Researcher: A tryptophan in a loop of the target sits at the heart of this site. The target is a polymerase beta nucleotidyltransferase domain-containing protein from Saganbacteria, and the design is a 67-residue minibinder.

Target sequence: MEEEIKDIAGKIAKKFNPKRLVLFGSRALGQTNKDSDIDLCVINDNVRDKSQEFIKIRKLLGNFIQPIDILFFSEAEFKKRKDIWGTIQYEIDKKGKILYERRD

Starting binder: QASRAELALSKLFLRYGKYFLQDDEFDKFLKQVRAAFKKATTDKEREKLYKKYMAQFRPMMEKALAQ

The two are predicted to dock like this:
Amino acid sequence: MEEEIKDIAGKIAKKFNPKRLVLFGSRALGQTNKDSDIDLCVINDNVRDKSQEFIKIRKLLGNFIQPIDILFFSEAEFKKRKDIWGTIQYEIDKKGKILYERRD
Amino acid sequence: QASRAELALSKLFLRYGKYFLQDDEFDKFLKQVRAAFKKATTDKEREKLYKKYMAQFRPMMEKALAQ
Repeated sequence: MEEEIKDIAGKIAKKFNPKRLVLFGSRALGQTNKDSDIDLCVINDNVRDKSQEFIKIRKLLGNFIQPIDILFFSEAEFKKRKDIWGTIQYEIDKKGKILYERRD
Repeated sequence: QASRAELALSKLFLRYGKYFLQDDEFDKFLKQVRAAFKKATTDKEREKLYKKYMAQFRPMMEKALAQ
């Protein structure tokens, strides 16, 4: 399971080079079972069309059996809410696991 | 140092967080909840706040789910 997440993260990082890729939700908290979704957050400088970004990632990942939930934020969108307690951005920022971070 | 009541609310808010990804009204609500819990000094106050904000959150959740 953790090897699958590393493989997914490597593929996304290589193809898209996002600013950050963050695992969040139950798997980031260590609360896993066989039915748990993989919750990923992609943060980038600009995100014009989140539906198109999702499709690109789904094509890249192919036929994974495990459901993957992907959220997209621009850096500006994420920064706006990451300090608001109770938001999903706050949870991602404070309790997420960074799988990939662009060094720029 | 979140109380049990505050943590229970945060878990609920996160469970439904995908329905409020860009919602200024929800953001105002969360700030109000957090501010109230920061002022609370007793467990009785925190339990009263939990009941208050659960009652306020329920219609917000119902509206979001109806979309």

How do they meet?

Modeller: The structures and outcomes I describe are all computed predictions, plausible but unconfirmed by measurement. That tryptophan, W85, is surrounded by E6, S10 and F13 from the binder's first helix and V33 and R34 from its second. Binder L30 lies against target I84, G86 and T87, and binder L14 against target E91. Target R81 forms a salt bridge with binder D27 and hydrogen bonds with the backbone of the loop between those helices.

Researcher: With that design as the template, where does a variant with L21→D, Q22→F, L30→V and R34→D stand?

Modeller: Behind the template in predicted binding. It has no reliable placement on the target, so its contacts are unknown. Previously, binder L21 touched target F73, Q22 hydrogen-bonded to target E77, and L30 and R34 covered the target's tryptophan loop. No single change can be blamed, and none is kept.

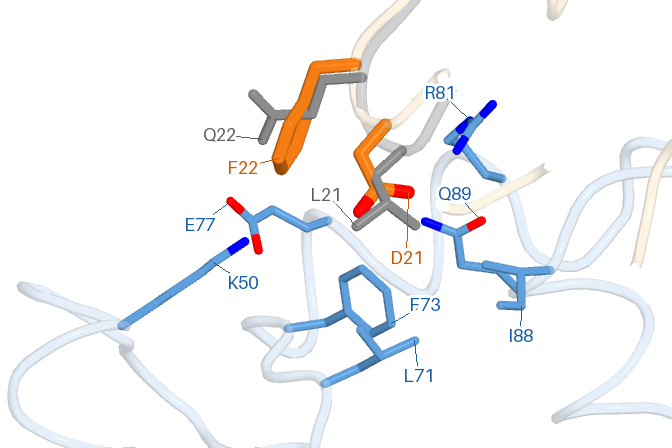
L21→D and Q22→F, overlaid on the earlier pose, with old side chains gray, new ones orange and target residues, including F73, E77 and R81, blue. These views use one predicted model apiece and draw its polar contacts as dashes; the text goes by what most predictions agree on, which may be fewer bonds.

Researcher: What does K31→I do to target engagement?

Modeller: Engagement is predicted to strengthen, and this becomes the template. The lysine, in the second helix, rested against target I84, whereas isoleucine only grazes it, so the contacts don't explain the gain.

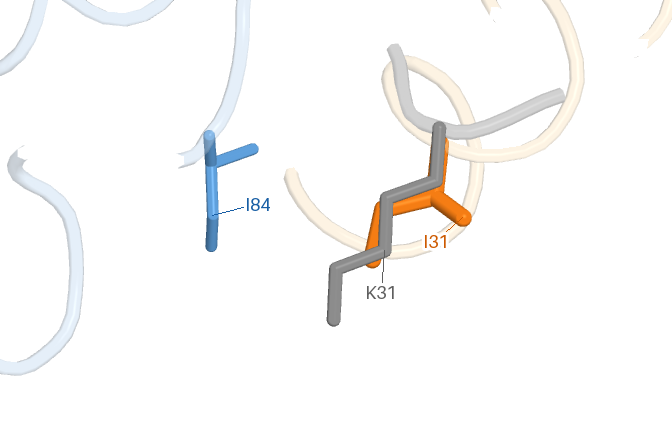
K31→I beside target I84.

Researcher: Would ordering R34→K give me a better binder?

Modeller: No, an equivalent one is expected, so the template keeps arginine. Both long, positive side chains lie against target W85, which may make them interchangeable. A new backbone hydrogen bond from binder L21 to target Q89 brings no evident advantage.

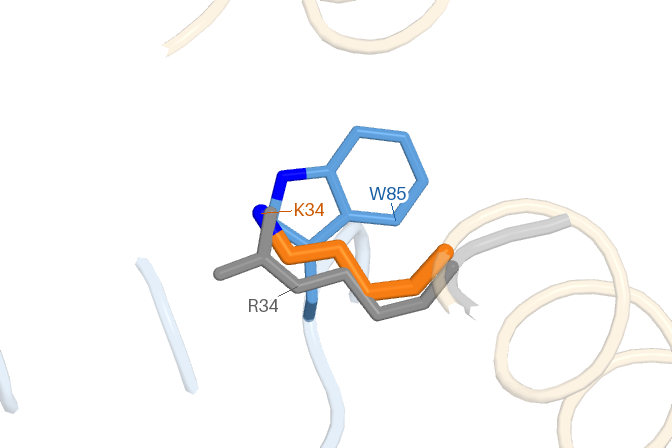
R34→K beside target W85.

Researcher: With E6→P, would the complex be more or less stable?

Modeller: Far less stable, by prediction, so E6 stays. The glutamate sits against target W85, and the variant has no dependable binding position. Proline lacks the backbone hydrogen that helices use for bonding, so it may distort the first helix.

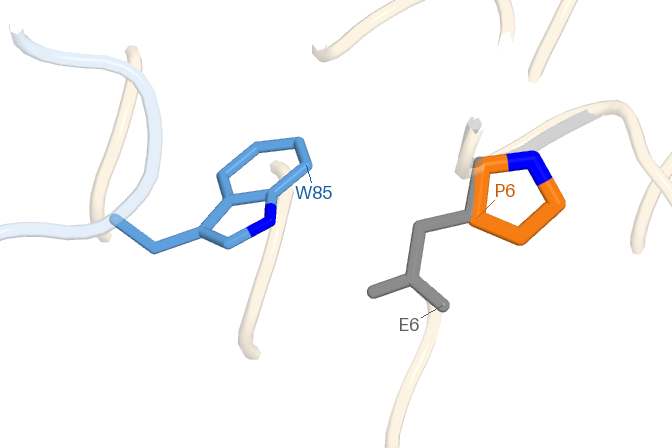
E6→P, overlaid on the earlier pose, near target W85.

Researcher: Where do F13→E, D24→P, D27→G and R34→L together leave the binder?

Modeller: Far behind the template in modelled binding, with no trustworthy arrangement, so they are dropped. In the template, F13 and R34 flank target W85, while D24 and D27 form salt bridges with target K80 and R81. Removing those acids, putting charge beside the tryptophan and loosening the second helix could all contribute.

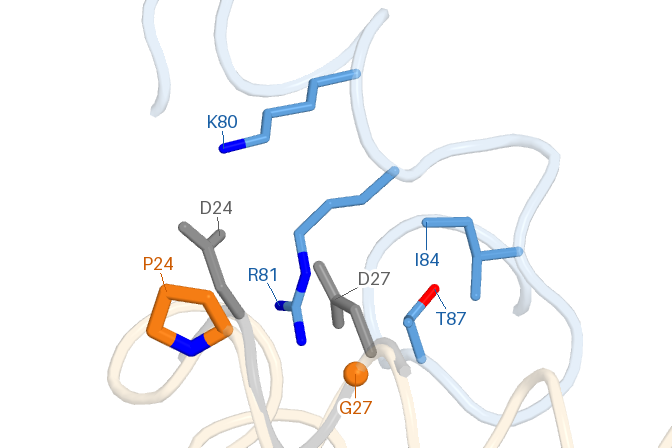
D27→G and D24→P, overlaid on the earlier pose, near target K80, R81 and I84.

Researcher: Predict the consequence of L14→A for engagement.

Modeller: Weaker engagement is predicted, so leucine stays. Alanine still touches target E91 from the first helix. Elsewhere, binder F13 gains contact with target G86, and binder D24 loses its salt bridge to target K80. The smaller side chain probably fills the space less well.

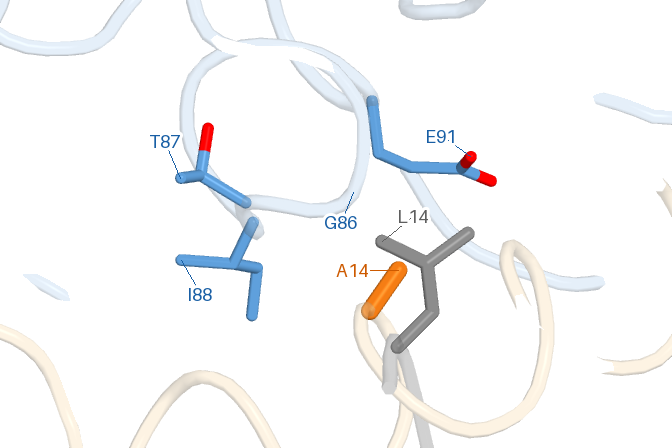
L14→A near target G86, T87, I88 and E91.

Researcher: Would I get a better binder by ordering A2→P, S10→K, R15→K and R34→K together?

Modeller: Yes, a better one is predicted, and all four enter the template. Binder K10 keeps the serine's contact with target W85 and adds a salt bridge to target E91. Positions 2 and 15 have no lasting target contact before or after, and position 34 stays against W85. The new bridge is a plausible cause, especially as R34→K alone was neutral, but this step doesn't isolate it.

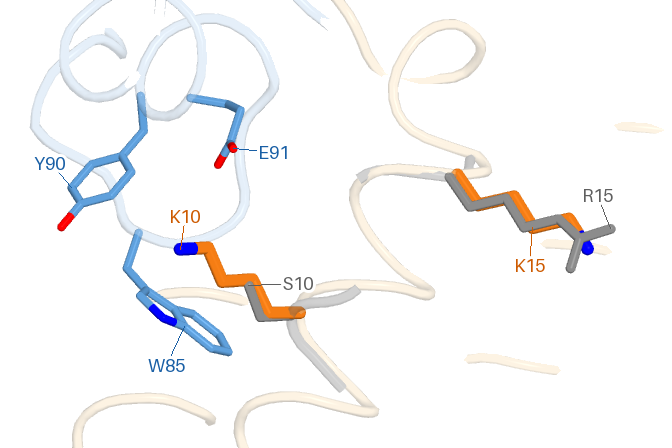
S10→K and R15→K, with target W85, Y90 and E91.

Researcher: If L30→I goes in, how stable is the complex?

Modeller: Much less stable in the prediction, so L30 remains. Leucine fits against target I84, G86 and T87, while the variant cannot be placed with confidence. Isoleucine is the same size but branches nearer the backbone, which suggests that shape matters here beyond being hydrophobic.

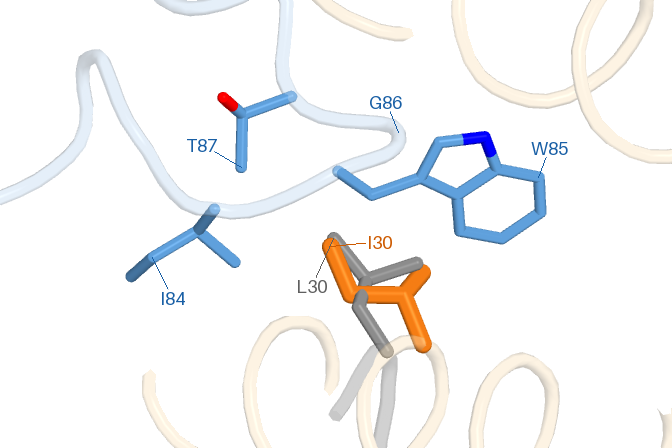
L30→I near target I84, W85, G86 and T87.

Researcher: How does a variant with F20→S, L21→A, F26→L and L30→F compare with the template?

Modeller: It falls behind in predicted binding and is set aside. The binder's loop loses its hydrogen bonds to target R81 and E77 and its contact with target F73, and position 26 no longer brushes R81. F30 retains the leucine's partners. Binder K18 gains contact with target F24 and L71, and binder Y19 hydrogen-bonds to target D69, but apparently these don't compensate.

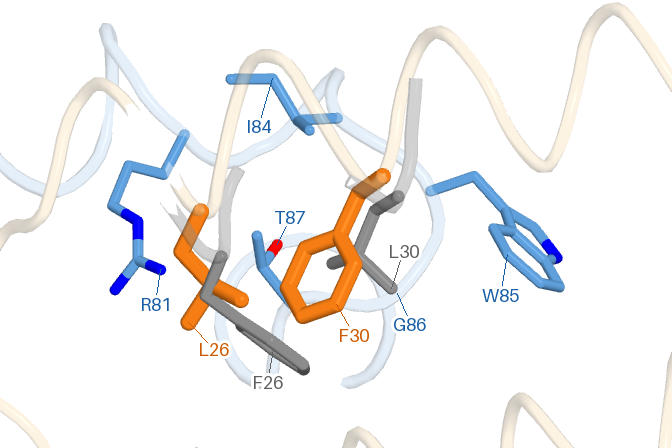
L30→F and F26→L near target R81, I84, G86 and T87.

Researcher: What happens to engagement with K18→S, F26→I, L30→M and K34→R?

Modeller: It is expected to be far weaker, and the template stands. No convincing complex emerges. Binder K18 had formed a salt bridge with target D69 and leaned on target I88, which short, neutral serine is unlikely to reproduce. But L30 is replaced too, along with the residues beside target R81 and W85, so the cause is unresolved.

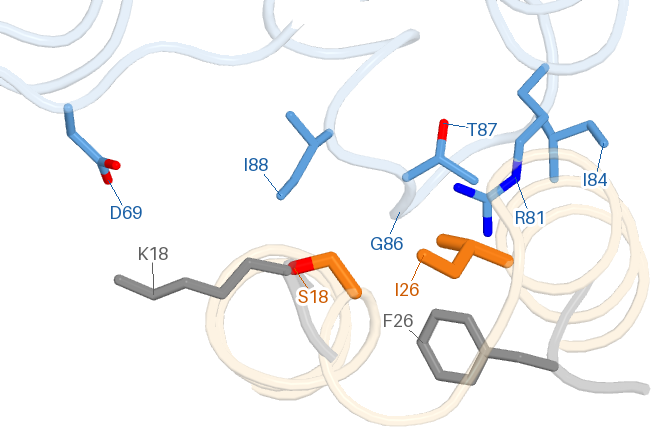
K18→S and F26→I, overlaid on the earlier pose, near target D69, R81 and I88.

Researcher: Is L14→M worth ordering?

Modeller: No, it is predicted to bind far worse and isn't kept. Leucine touches target I88 and E91, whereas methionine touches T87 and E91, and binder K18 loses its bridge to target D69. A flexible, unbranched chain may seat this helix less well.

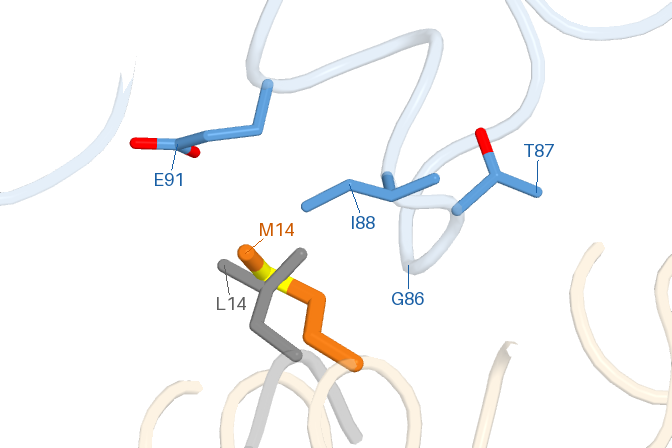
L14→M near target T87, I88 and E91.

Researcher: Would L21→E make the complex more or less stable?

Modeller: More stable, as computed, and E21 joins the template. This loop position gives up contact with target F73 and a backbone hydrogen bond to target R81 for a salt bridge with target K50. Binder L14 picks up target T87 as L30 loses it, and the bridge from binder K18 to target D69 goes. The new charge pair seems to outweigh those losses.

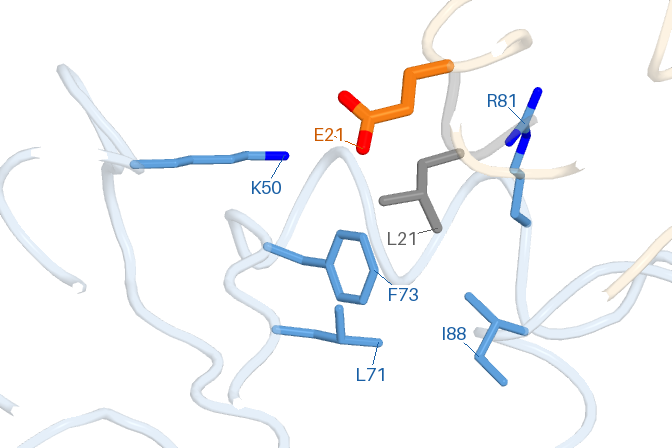
L21→E near target K50, F73 and R81.

Researcher: Where does F20→L stand?

Modeller: Behind the template in predicted binding, so F20 is retained. Either residue hydrogen-bonds to target R81 through its backbone, which leaves the difference unexplained. The ring might support the binder's own loop.

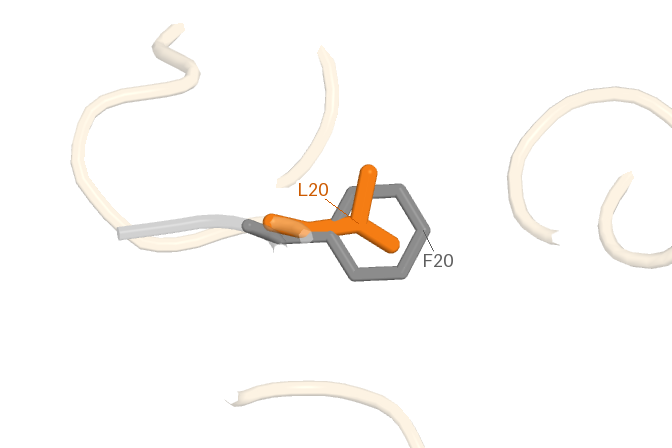
F20→L, with no target residue near enough to be drawn.

Researcher: What should K10→W do to engagement?

Modeller: The prediction is far weaker engagement, so K10 stays. Lysine touches target W85 and pairs with target E91, despite the positive target K95 nearby. Tryptophan lies against target W85, G86 and K95 but cannot form the salt bridge, and binder L14 also loses E91. Binder F13 and I31 gain packing, yet keeping hold of E91 appears to matter more.

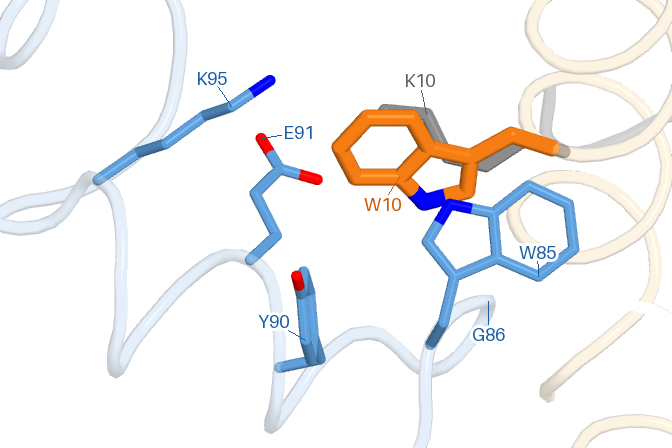
K10→W near target W85, G86, E91 and K95.

Researcher: Would ordering L14→K improve on what I have?

Modeller: No, expect a far worse binder, so leucine is kept. It spans target G86, T87, I88 and E91. Lysine keeps I88, makes a backbone hydrogen bond with G86 and bridges to E91, but binder K10 loses its own bridge there. The change seems merely to move a charge pair while sacrificing leucine's fit.

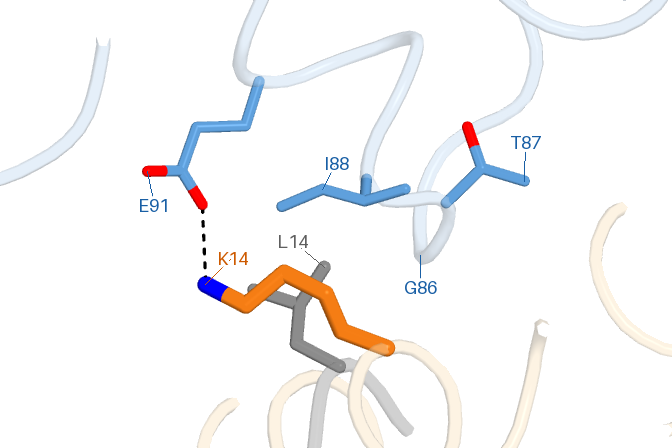
L14→K near target G86, I88 and E91.

Researcher: And the stability of the complex with K34→W?

Modeller: About the same in the prediction, so the template keeps K34. Both side chains rest on target W85, and binder K10 gains some packing against target E91. Arginine, lysine and tryptophan may each offer enough surface to that ring, with charge mattering little.

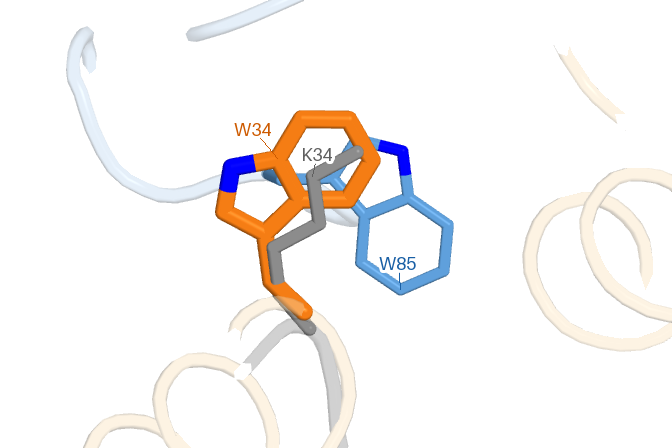
K34→W beside target W85.

Researcher: Where does a step combining E6→Y, D27→M, L30→Y and K34→N stand?

Modeller: Far behind the template in expected binding, with no settled position on the target, and it is discarded. Binder E6 and K34 had flanked target W85, and L30 had covered target I84 and G86. Methionine cannot replace the salt bridge from D27 to target R81, and tyrosine might crowd position 30, but the effects can't be separated.

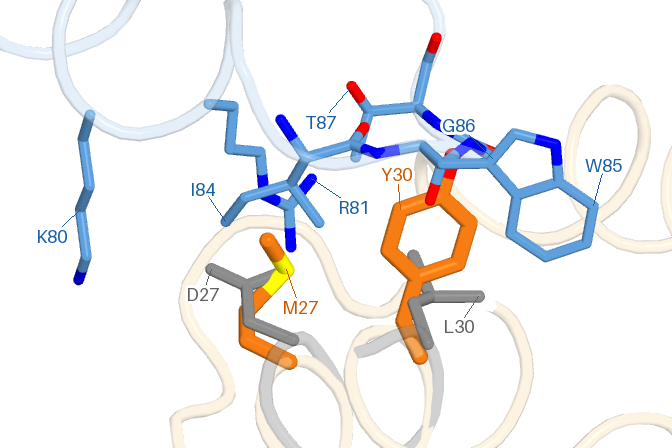
D27→M and L30→Y, overlaid on the earlier pose, near target R81, I84, W85 and G86.

Researcher: Predict engagement with E21→L, L30→V, K34→R and E47→K.

Modeller: It is computed to be far weaker, so none carries forward. Binder L21 trades the bridge to target K50 for contact with target L71 and F73 and backbone hydrogen bonds to target R81 and Q89. V30 touches target W85 instead of I84 and G86, and binder L14 loses target T87 and I88. Position 34 stays on W85, and position 47, in the third helix, has no steady target contact either way. Undoing E21 and shortening L30 are both plausible causes.

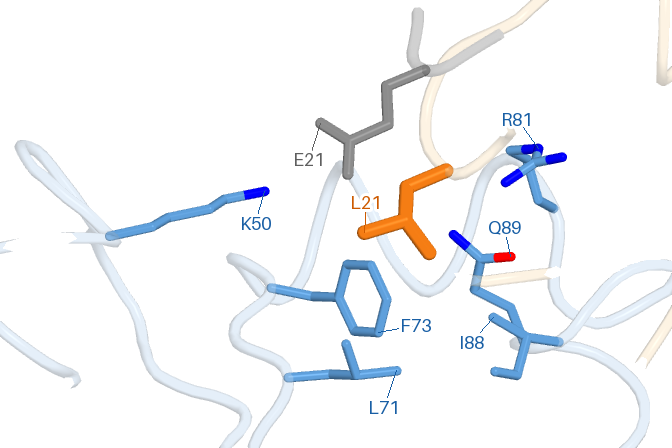
E21→L near target K50, L71, F73, R81 and Q89.

Researcher: Which design is best overall?

Modeller: The template carrying A2→P, S10→K, R15→K, L21→E, K31→I and R34→K. It is predicted to bind far better than the starting design, with a confidently modelled interface.

Final binder: QPSRAELALKKLFLKYGKYFEQDDEFDKFLIQVKAAFKKATTDKEREKLYKKYMAQFRPMMEKALAQ

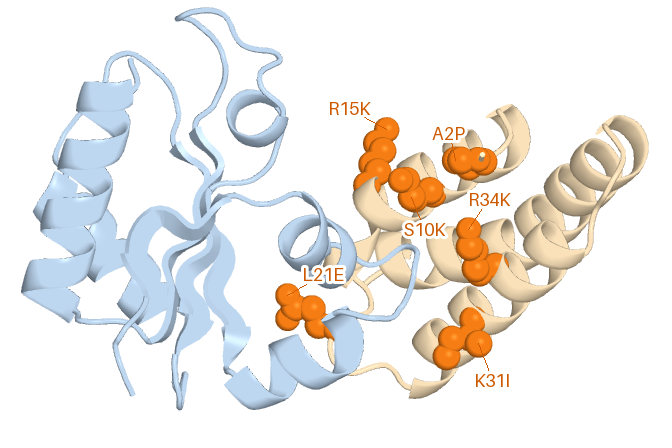
The whole final complex, with the target pale blue, the binder pale orange and side chains that differ from the start as orange spheres.

Researcher: What does this target want from a binder?

Modeller: The predictions favor enclosing target W85 with binder E6, K10, F13, V33 and a sizeable residue at 34, where arginine, lysine and tryptophan serve similarly. Beside that tryptophan, they favor leucines at binder positions 14 and 30, where even similar hydrophobic replacements fare badly. They also prefer phenylalanine to leucine at 20 and isoleucine to lysine at 31, for reasons the contacts don't reveal.

Around this core they favor complementary charges: binder K10 with target E91, and binder E21, D24 and D27 with target K50, K80 and R81, respectively. Single changes support K10 and E21, whereas D24 and D27 are only replaced within groups. The predictions argue against proline at position 6, a second lysine competing for target E91, and giving up the salt bridge at position 10 for extra bulk.